# Nanobody swaps against a bacterial DUF6972 domain

The target was a bacterial protein containing DUF6972, a domain of unknown function, and the sequence used may be only one domain of it.

Target sequence: MAYELKHIPKSIEGTPAAERLITREGAAHVFPDMATLARVENAIFEGGQFTGAIVRGGTVTERFGMMFKTPIGYRIAADGSRIPLYYGEAKISANGPYHVMPRIGPAR

Its site took in a helical stretch around Glu41 and Phe45, strands bearing Phe50, Glu62, Phe64 and Ile92, the loop from Ala94 to Tyr98, and the N-terminus. The binder was a nanobody, numbered here sequentially along its chain.

Starting nanobody: QVQLAESGGGLVQPGGSLRLSCSASGGFNFKYYLGWYRQAPGKQRELVASILSRKNPITNYADSVKGRFTISRDNVEKRVYLEMNNLKPEDTAVYYCNAVGSGTQYWGQGTQVTVSS

Here is the predicted structure of the unmutated complex.
Amino acid sequence: MAYELKHIPKSIEGTPAAERLITREGAAHVFPDMATLARVENAIFEGGQFTGAIVRGGTVTERFGMMFKTPIGYRIAADGSRIPLYYGEAKISANGPYHVMPRIGPAR
Amino acid sequence: QVQLAESGGGLVQPGGSLRLSCSASGGFNFKYYLGWYRQAPGKQRELVASILSRKNPITNYADSVKGRFTISRDNVEKRVYLEMNNLKPEDTAVYYCNAVGSGTQYWGQGTQVTVSS
């Protein structure tokens, strides 16, 4: 059976979910819009590299990513700072939607 | 609705071999991530093997199957395969094909593999 899993909205700058994350955690890593997220996702799947797998609660999550030459997202902090991010990561697992997010570098 | 279809499962003796195949209905393109997962009764679905589908494919394997299983794909026939050699009773499970890309993740309905005397 095929499923459709969608991106979580809190990865997009200016959404209520992103703002709540900034308030709760002090900062969030966000794409500026859905178009950028889609472009980064396609690029990762076409030319990204496997950077590892983690097991958590019996679920394996595989990570794929790549560096970009221009900013693809930002770390936005509650103090107003907006720091450009150049690394895109996709995380794929059996138990839930896959995720794409901007990062400083590969997750471990 | 896109459907993935697995085939090639069956009953086999320990030490035997099977080749699983996965294809998709509709116009789905196997360009990106392709994976095989398995689930035994009472257990969580676990990764068996994956391939990032691009010009220079990258493959990954669960430690329990390394050296025995091989994931591959055929871009002309648009199929993904899992060659399973030196099968063990612990490999008994339903095997699922997984495809991910363009904001969508698809799963097949599974094919049973039983390794028993």
């Amino acid at each position: 059976m095929a499923y459709e899993l969608k991106h979580i909205p809190k990865s997009i700058e200016g959404t209520p979910a992103a703002e709540r994350l900034i308030t709760r955690e002090g900062a969030a890593h966000v794409f500026p819009d859905m178009a950028t997220l889609a472009r980064v996702e396609n690029a990762i799947f076409e030319g990204g590299q496997f950077t590892g797998a983690i097991v958590r609660g019996g679920t394996v999550t595989e990570r794929f990513g790549m560096m970009f030459k221009t900013p693809i997202g930002y770390r936005i902090a509650a103090d107003g700072s907006r720091i450009p991010l150049y690394y895109g990561e996709a995380k794929i697992s059996a138990n839930g939607p896959y995720h794409v997010m901007p990062r400083i570098g590969p997750a471990r | 609705q896109v459907q993935l279809a697995e085939s090639g499962g069956g009953l086999v003796q320990p030490g035997g071999s099977l080749r699983l195949s996965c294809s998709a209905s509709g116009g789905f393109n196997f360009k990106y991530y392709l994976g095989w997962y398995r689930q035994a009764p009472g257990k969580q679905r676990e990764l068996v093997a994956s391939i990032l589908s691009r010009k220079n494919p990258i493959t990954n394997y669960a430690d329990s199957v390394k050296g025995r299983f091989t994931i591959s794909r055929d871009n002309v026939e648009k199929r993904v395969y899992l060659e399973m050699n030196n099968l063990k009773p612990e490999d008994t499970a339903v095997y699922y094909c997984n495809a991910v890309g363009s904001g969508t993740q698809y799963w097949g309905q599974g094919t049973q593999v039983t390794v028993s005397s």

All structures and binding outcomes were computed, and none was measured. Each design was built on the best one so far, called the reference, and compared with it.

## CDR2 at the target's strands

Where S50Y was made, the binder's predicted affinity fell steeply. The binder's Ser50, in CDR2, had hydrogen-bonded to the target's Glu62, and with tyrosine there the complex could not be modelled reliably. The ring may have been too bulky to place a hydroxyl where serine had held one.

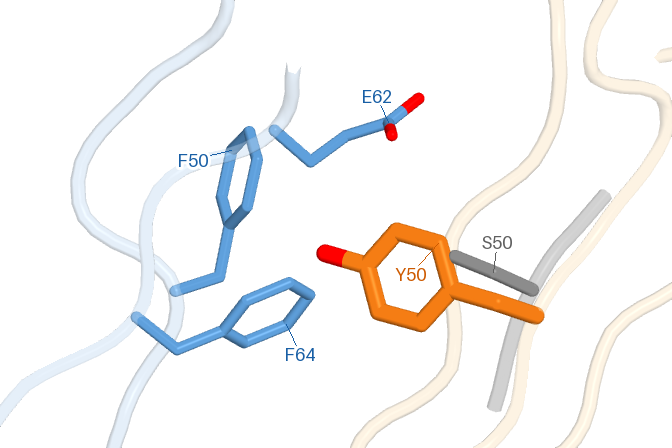
S50Y with the target's Phe50, Glu62 and Phe64, showing the old side chain in gray, the new one in orange and target residues in blue. The close-ups each come from a single predicted structure, whose polar contacts are dashed; the description keeps to bonds found in a majority of the models.

Within the binder, S50G+G101K greatly decreased the predicted affinity. No dependable pose emerged. Glycine removed the hydroxyl that had bonded to the target's Glu62, while lysine added a long, charged side chain where CDR3 had only grazed the target's Glu41, Phe45 and Tyr98. Either swap could have been responsible.

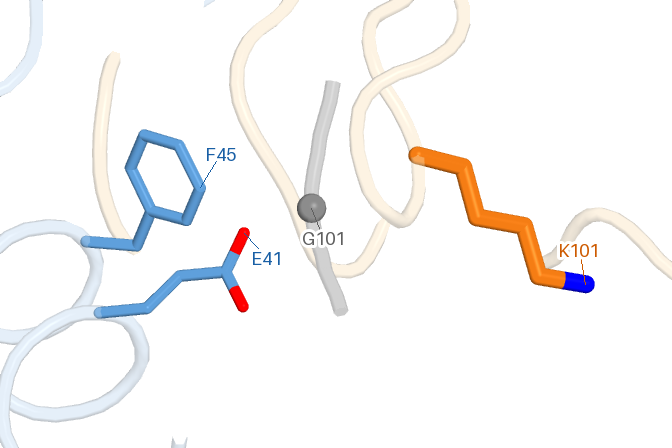
G101K beside the target's Glu41 and Phe45.

## CDR1 and CDR3 at the helix and N-terminus

Given Y32G+T104A, the design was expected to surpass the reference in binding, and both swaps were carried forward. In CDR1, Tyr32 had rested against the target's Phe45, which glycine hardly reached. In CDR3, Ala104 kept threonine's contact with the target's Glu4 and its backbone hydrogen bond to the target's Tyr98. Neither original side chain appeared essential, but these contacts did not explain the gain.

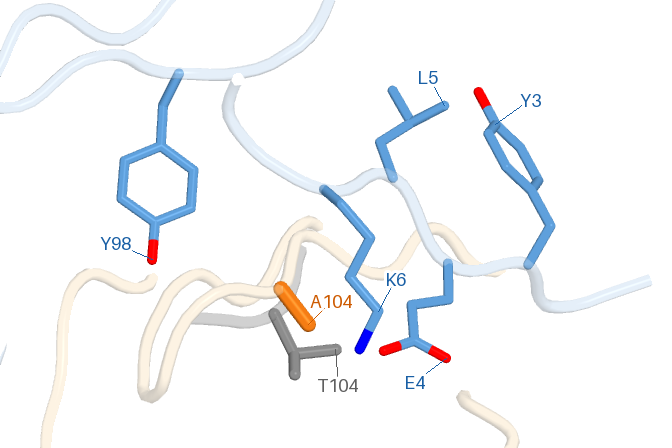
T104A with the target's Tyr3, Glu4, Leu5, Lys6 and Tyr98.

For S102R, expected binding was on par with the reference, which stayed in place. Arg102 kept serine's backbone hydrogen bond to the target's Glu41 and added one to its Tyr98. Meanwhile, the binder's Gly103 lost its bond to Glu41 and its Val100 came off the target's Phe45, so gains and losses may have cancelled.

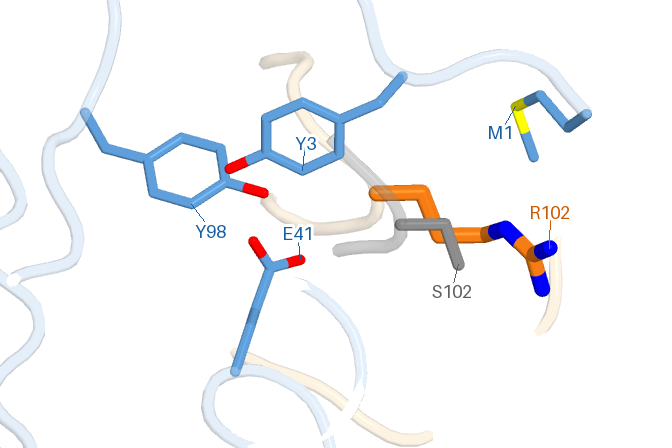
S102R with the target's Met1, Tyr3, Glu41 and Tyr98.

The G103P+A104L design, set against the reference, was a weaker binder in the prediction. The backbone of the binder's Gly103 had hydrogen-bonded to the target's Glu41 and Tyr98. Proline, which has no amide hydrogen to donate, made neither bond. Leu104 lay against the target's Ala2 and Glu4 but lacked alanine's backbone bond to Tyr98. These losses probably outweighed new contacts elsewhere, from the binder's Arg54 to the target's Gly48 and its Tyr106 to Ala2.

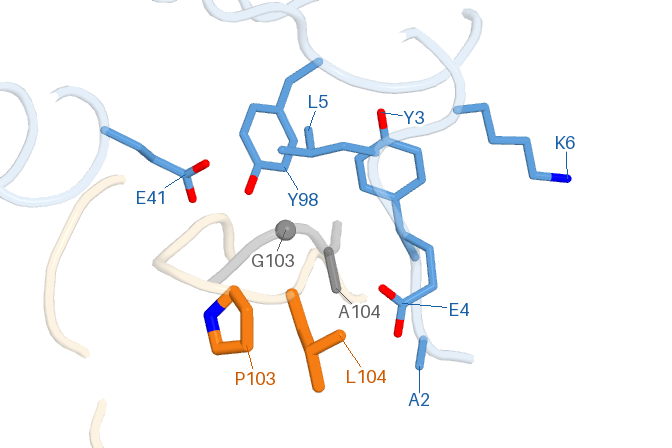
G103P+A104L with the target's Ala2 to Lys6, Glu41 and Tyr98.

Where G103L was made, predicted affinity climbed, and this design became the reference. Leucine gave up glycine's bond to the target's Tyr98, kept the backbone bond to Glu41 and settled against Ala38 in the helix. Covering that nonpolar surface plausibly helped.

Other contacts shifted too. The binder's framework Arg45 gained hydrogen bonds to the target's Ala94 and Asn95, and its Arg54 gained one to the Gly48 backbone. The binder's Gln105 lost its bond to the target's Ser93, and its Trp107 left Ala94.

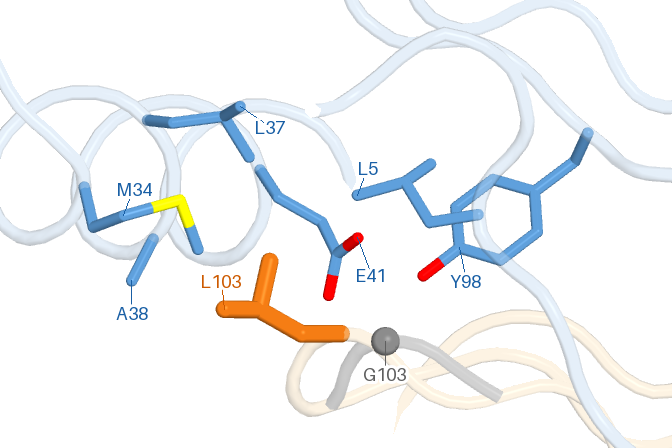
G103L with the target's Leu5, Met34, Leu37, Ala38, Glu41 and Tyr98.

Within the binder, A104V+Y106F did not appreciably alter the predicted affinity, and the pair was set aside. Val104 preserved the backbone bond to the target's Tyr98, which needs no particular side chain. Tyr106 had only brushed the target's Met1 and Ala2, so little was lost when phenylalanine made no lasting contact.

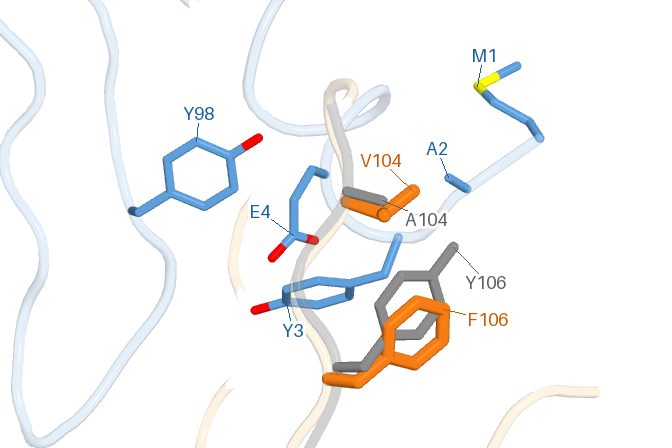
A104V+Y106F with the target's Met1 to Glu4 and Tyr98.

## The hydrophobic patch and its borders

Given V100D+Y106H, the design was expected to fall far short of the reference in binding. Its placement on the target was uncertain. Val100 in CDR3 had nestled against the target's Phe45, Ile92 and Tyr98, a largely nonpolar patch where burying a carboxylate would be costly. That made aspartate the likelier cause, since histidine replaced a tyrosine with only marginal contact, though neither swap was tested alone.

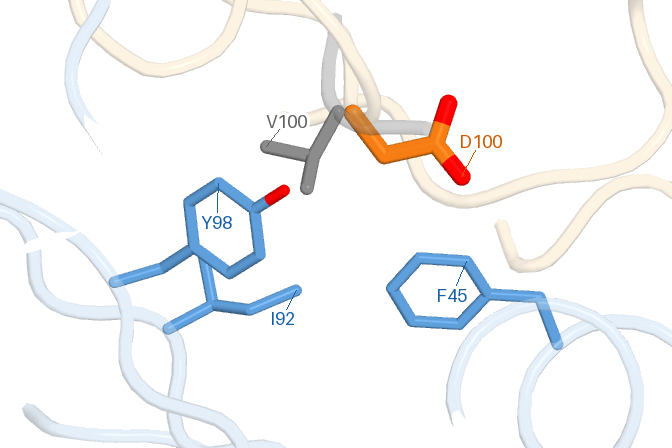
V100D, overlaid on the reference pose, with the target's Phe45, Ile92 and Tyr98.

For L103I+Y106T, expected binding matched the reference, which was retained. Isoleucine reproduced leucine's contact with the target's Ala38 and its backbone bond to Glu41, suggesting that either hydrophobic shape fitted. Thr106 had no persistent partner, and the binder's Arg54 lost contact with the target's Glu46 at no evident net cost.

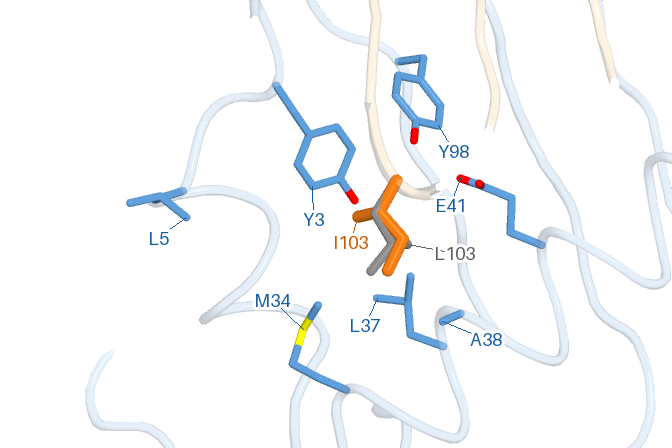
L103I with the target's Leu37, Ala38, Glu41, Tyr98 and nearby residues.

The G32V+V100L design, set against the reference, was predicted to be a much weaker binder. It yielded no trustworthy pose. Leucine kept position 100 hydrophobic, but its different branching may have fitted poorly among the target's Phe45, Ile92 and Tyr98. Alternatively, valine at 32 may have crowded Phe45, which glycine had just skimmed, or strained CDR1.

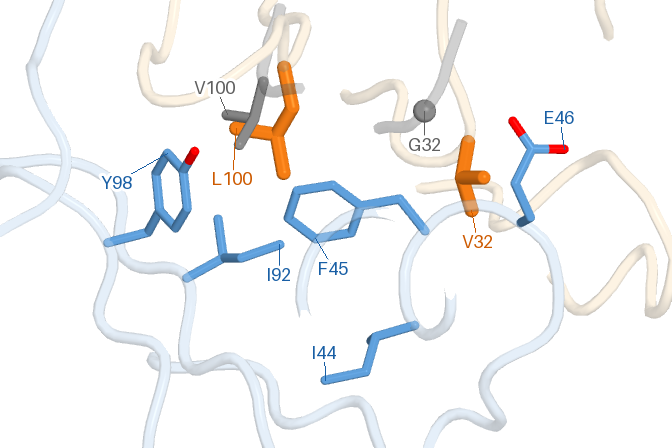
G32V+V100L with the target's Ile44, Phe45, Glu46, Ile92 and Tyr98.

Where Q105P was made, predicted affinity dropped sharply. The binder's Gln105 had lain against the target's Tyr98, and the proline design found no well-defined binding position. Proline restricts the backbone and removes its amide hydrogen, which may have distorted this end of CDR3.

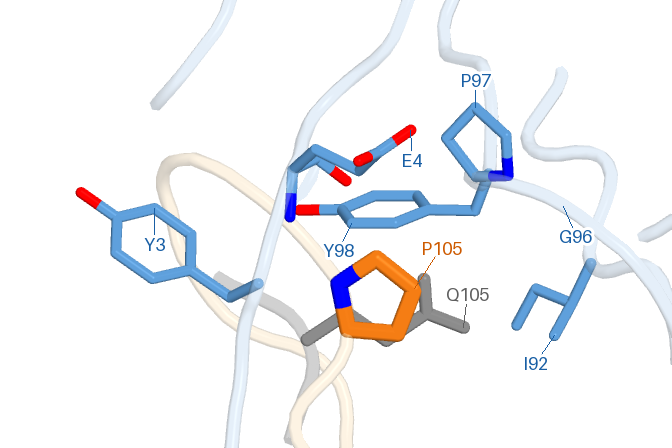
Q105P, overlaid on the reference pose, with the target's Tyr3, Glu4, Ile92 and Gly96 to Tyr98.

Within the binder, K31L+L52D severely decreased the predicted affinity and left the pose unresolved. Lys31 in CDR1 had formed a salt bridge with the target's Glu46, which leucine cannot do. Leu52 in CDR2 had covered the target's Phe45 and Phe64, rings poorly suited to a charged aspartate. Both were plausible losses, and their shares could not be separated.

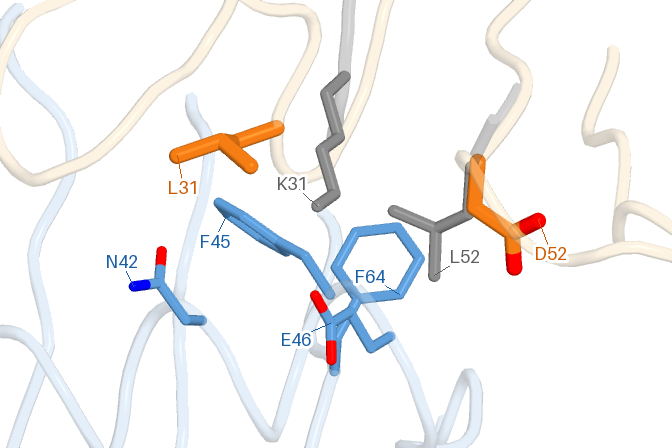
K31L+L52D, overlaid on the reference pose, with the target's Asn42, Phe45, Glu46 and Phe64.

Given L103A+Y106V, the design was expected to fall short of the reference in binding. Ala103 kept the backbone bond to the target's Glu41 but no longer reached Ala38, and Val106 made no regular contact. The binder's Arg45 lost its bond to the target's Ala94, while its Gln105 gained one to the Tyr98 backbone. Because designs with phenylalanine or threonine at 106 had held level, the shortened side chain at 103 was the more probable cause.

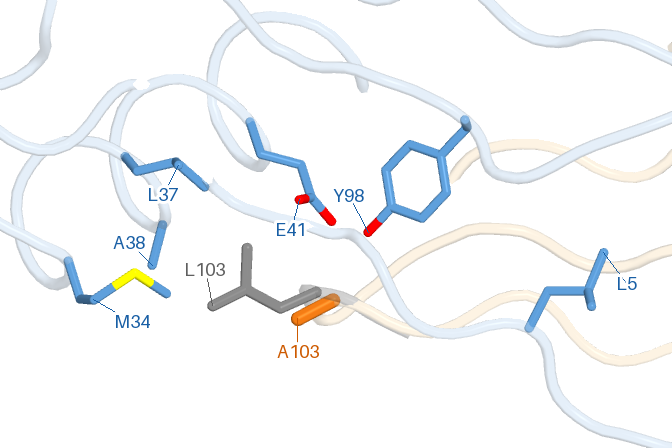
L103A with the target's Leu37, Ala38, Glu41, Tyr98 and nearby residues.

For R54K+V100I, expected binding was about equal to that of the reference, and neither swap was adopted. Ile100, branched near the backbone like valine, still met the target's Phe45, Ile92 and Tyr98. Lys54 lost arginine's contacts with the target's Glu46, Gly47 and Gly48, and the binder's Leu52 left Phe45. Neighbors in CDR2 may have compensated: Asn56 touched Glu46 and bonded to the Gly48 backbone, while Ser53 bonded to the Phe45 backbone.

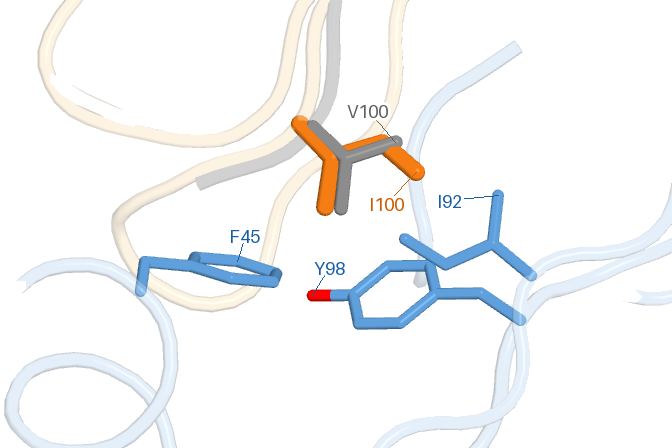
V100I with the target's Phe45, Ile92 and Tyr98.

## Around the target's Glu62 and Phe50

The S50D design, set against the reference, was a far weaker binder in the model. Serine's hydrogen bond to the target's Glu62 gave way to two negative charges close together, and repulsion probably loosened the area. The binder's Tyr33 no longer leaned on Glu62, its Leu47 left the target's Val60, and its Arg45 lost the bond to Asn95. A new bond from the binder's Gln44 to the target's Gly57 backbone did not make up for this.

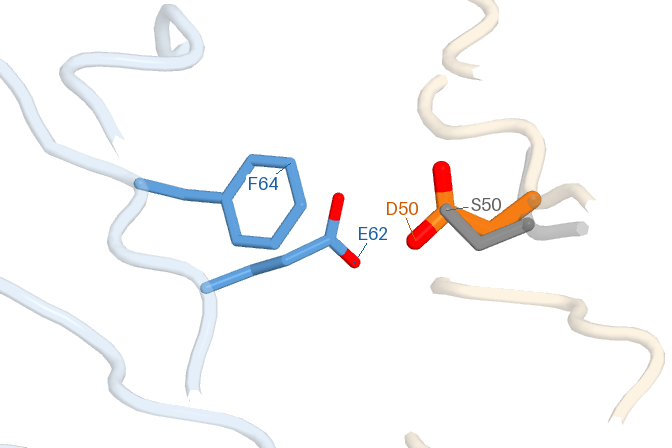
S50D with the target's Glu62 and Phe64.

Where Y33L+G101N was made, predicted affinity plunged, and no credible pose remained. Tyr33 in CDR1 had spanned the target's Phe45, Phe64 and Ile92 while touching and hydrogen-bonding to Glu62. Leucine offered neither the broad ring nor the hydroxyl. However, asparagine also added bulk at 101, close to the target's Glu41 and Phe45, and both designs that replaced this glycine fared badly, so the cause stayed open.

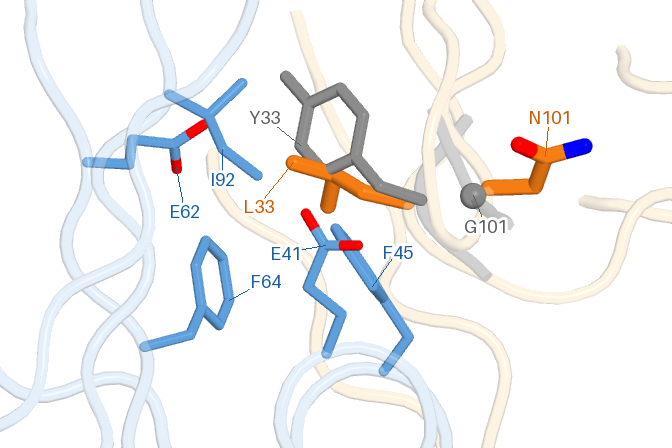
Y33L+G101N with the target's Glu41, Phe45, Glu62, Phe64 and Ile92.

Within the binder, S53N increased the predicted affinity, and the design became the reference. Neither serine nor asparagine at this CDR2 position touched the target consistently, but the binder's nearby Ile58 now rested on the target's Phe50. The effect was presumably indirect, perhaps through a change in the shape of the loop.

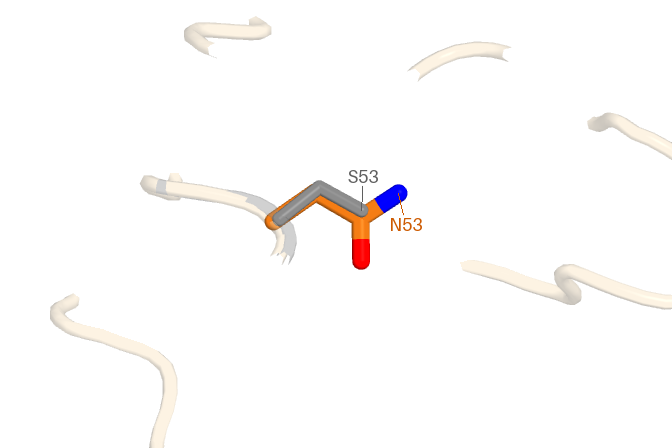
S53N, with no target residue close enough to be drawn.

## CDR3 and the framework at the Ala94–Tyr98 loop

Given Q105F, the design was expected to fall far below the reference in binding. Phenylalanine still met the target's Tyr98, but the backbone-to-backbone hydrogen bond between the binder's Gln105 and the target's Leu5 was gone. The binder's Arg45 also lost its bonds to the target's Ala94 and Asn95. It merely touched Ala94, as Trp107 now did, while the binder's Tyr106 met the target's Ala2. Like proline, the rigid ring may have displaced this segment of CDR3.

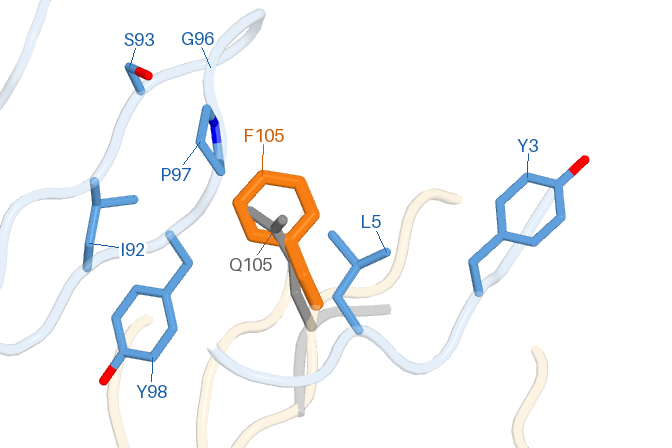
Q105F with the target's Tyr3, Leu5, Ile92, Ser93 and Gly96 to Tyr98.

## What the target wants from a binder

The best design carried Y32G+N53 in place of Ser53, along with G103L+T104A. It had a confidently modelled interface and was predicted to bind far better than the starting nanobody.

Final nanobody: QVQLAESGGGLVQPGGSLRLSCSASGGFNFKGYLGWYRQAPGKQRELVASILNRKNPITNYADSVKGRFTISRDNVEKRVYLEMNNLKPEDTAVYYCNAVGSLAQYWGQGTQVTVSS

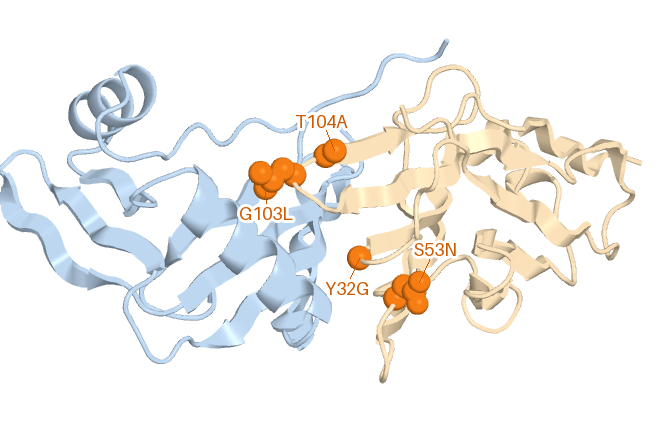
The whole final complex, with the target in pale blue, the binder in pale orange and side chains that differ from the start as orange spheres.

The predictions favored nonpolar cover for the target's Phe45, Phe64, Ile92 and Tyr98, supplied by the binder's Tyr33, Leu52 and valine or isoleucine at 100. At the target's Glu62 they favored neutral hydrogen-bond donors, above all the small Ser50, joined by Tyr33 and Asn60.

Along CDR3, they favored a backbone able to bond to the target's Glu41, Tyr98 and Leu5, with leucine or isoleucine at 103 to reach the helix at Ala38, and glutamine at 105. The binder's Arg45 held the target's Ala94 and Asn95, and asparagine at 53 appeared to help indirectly. Positions 102, 104 and 106 tolerated some variation.

The clearest things to avoid, by these predictions, were aspartate or tyrosine at 50 and proline or phenylalanine at 105. Paired swaps also argued, less directly, against aspartate at 52 or 100, leucine at 33 or 100, proline or alanine at 103, and replacing Gly101.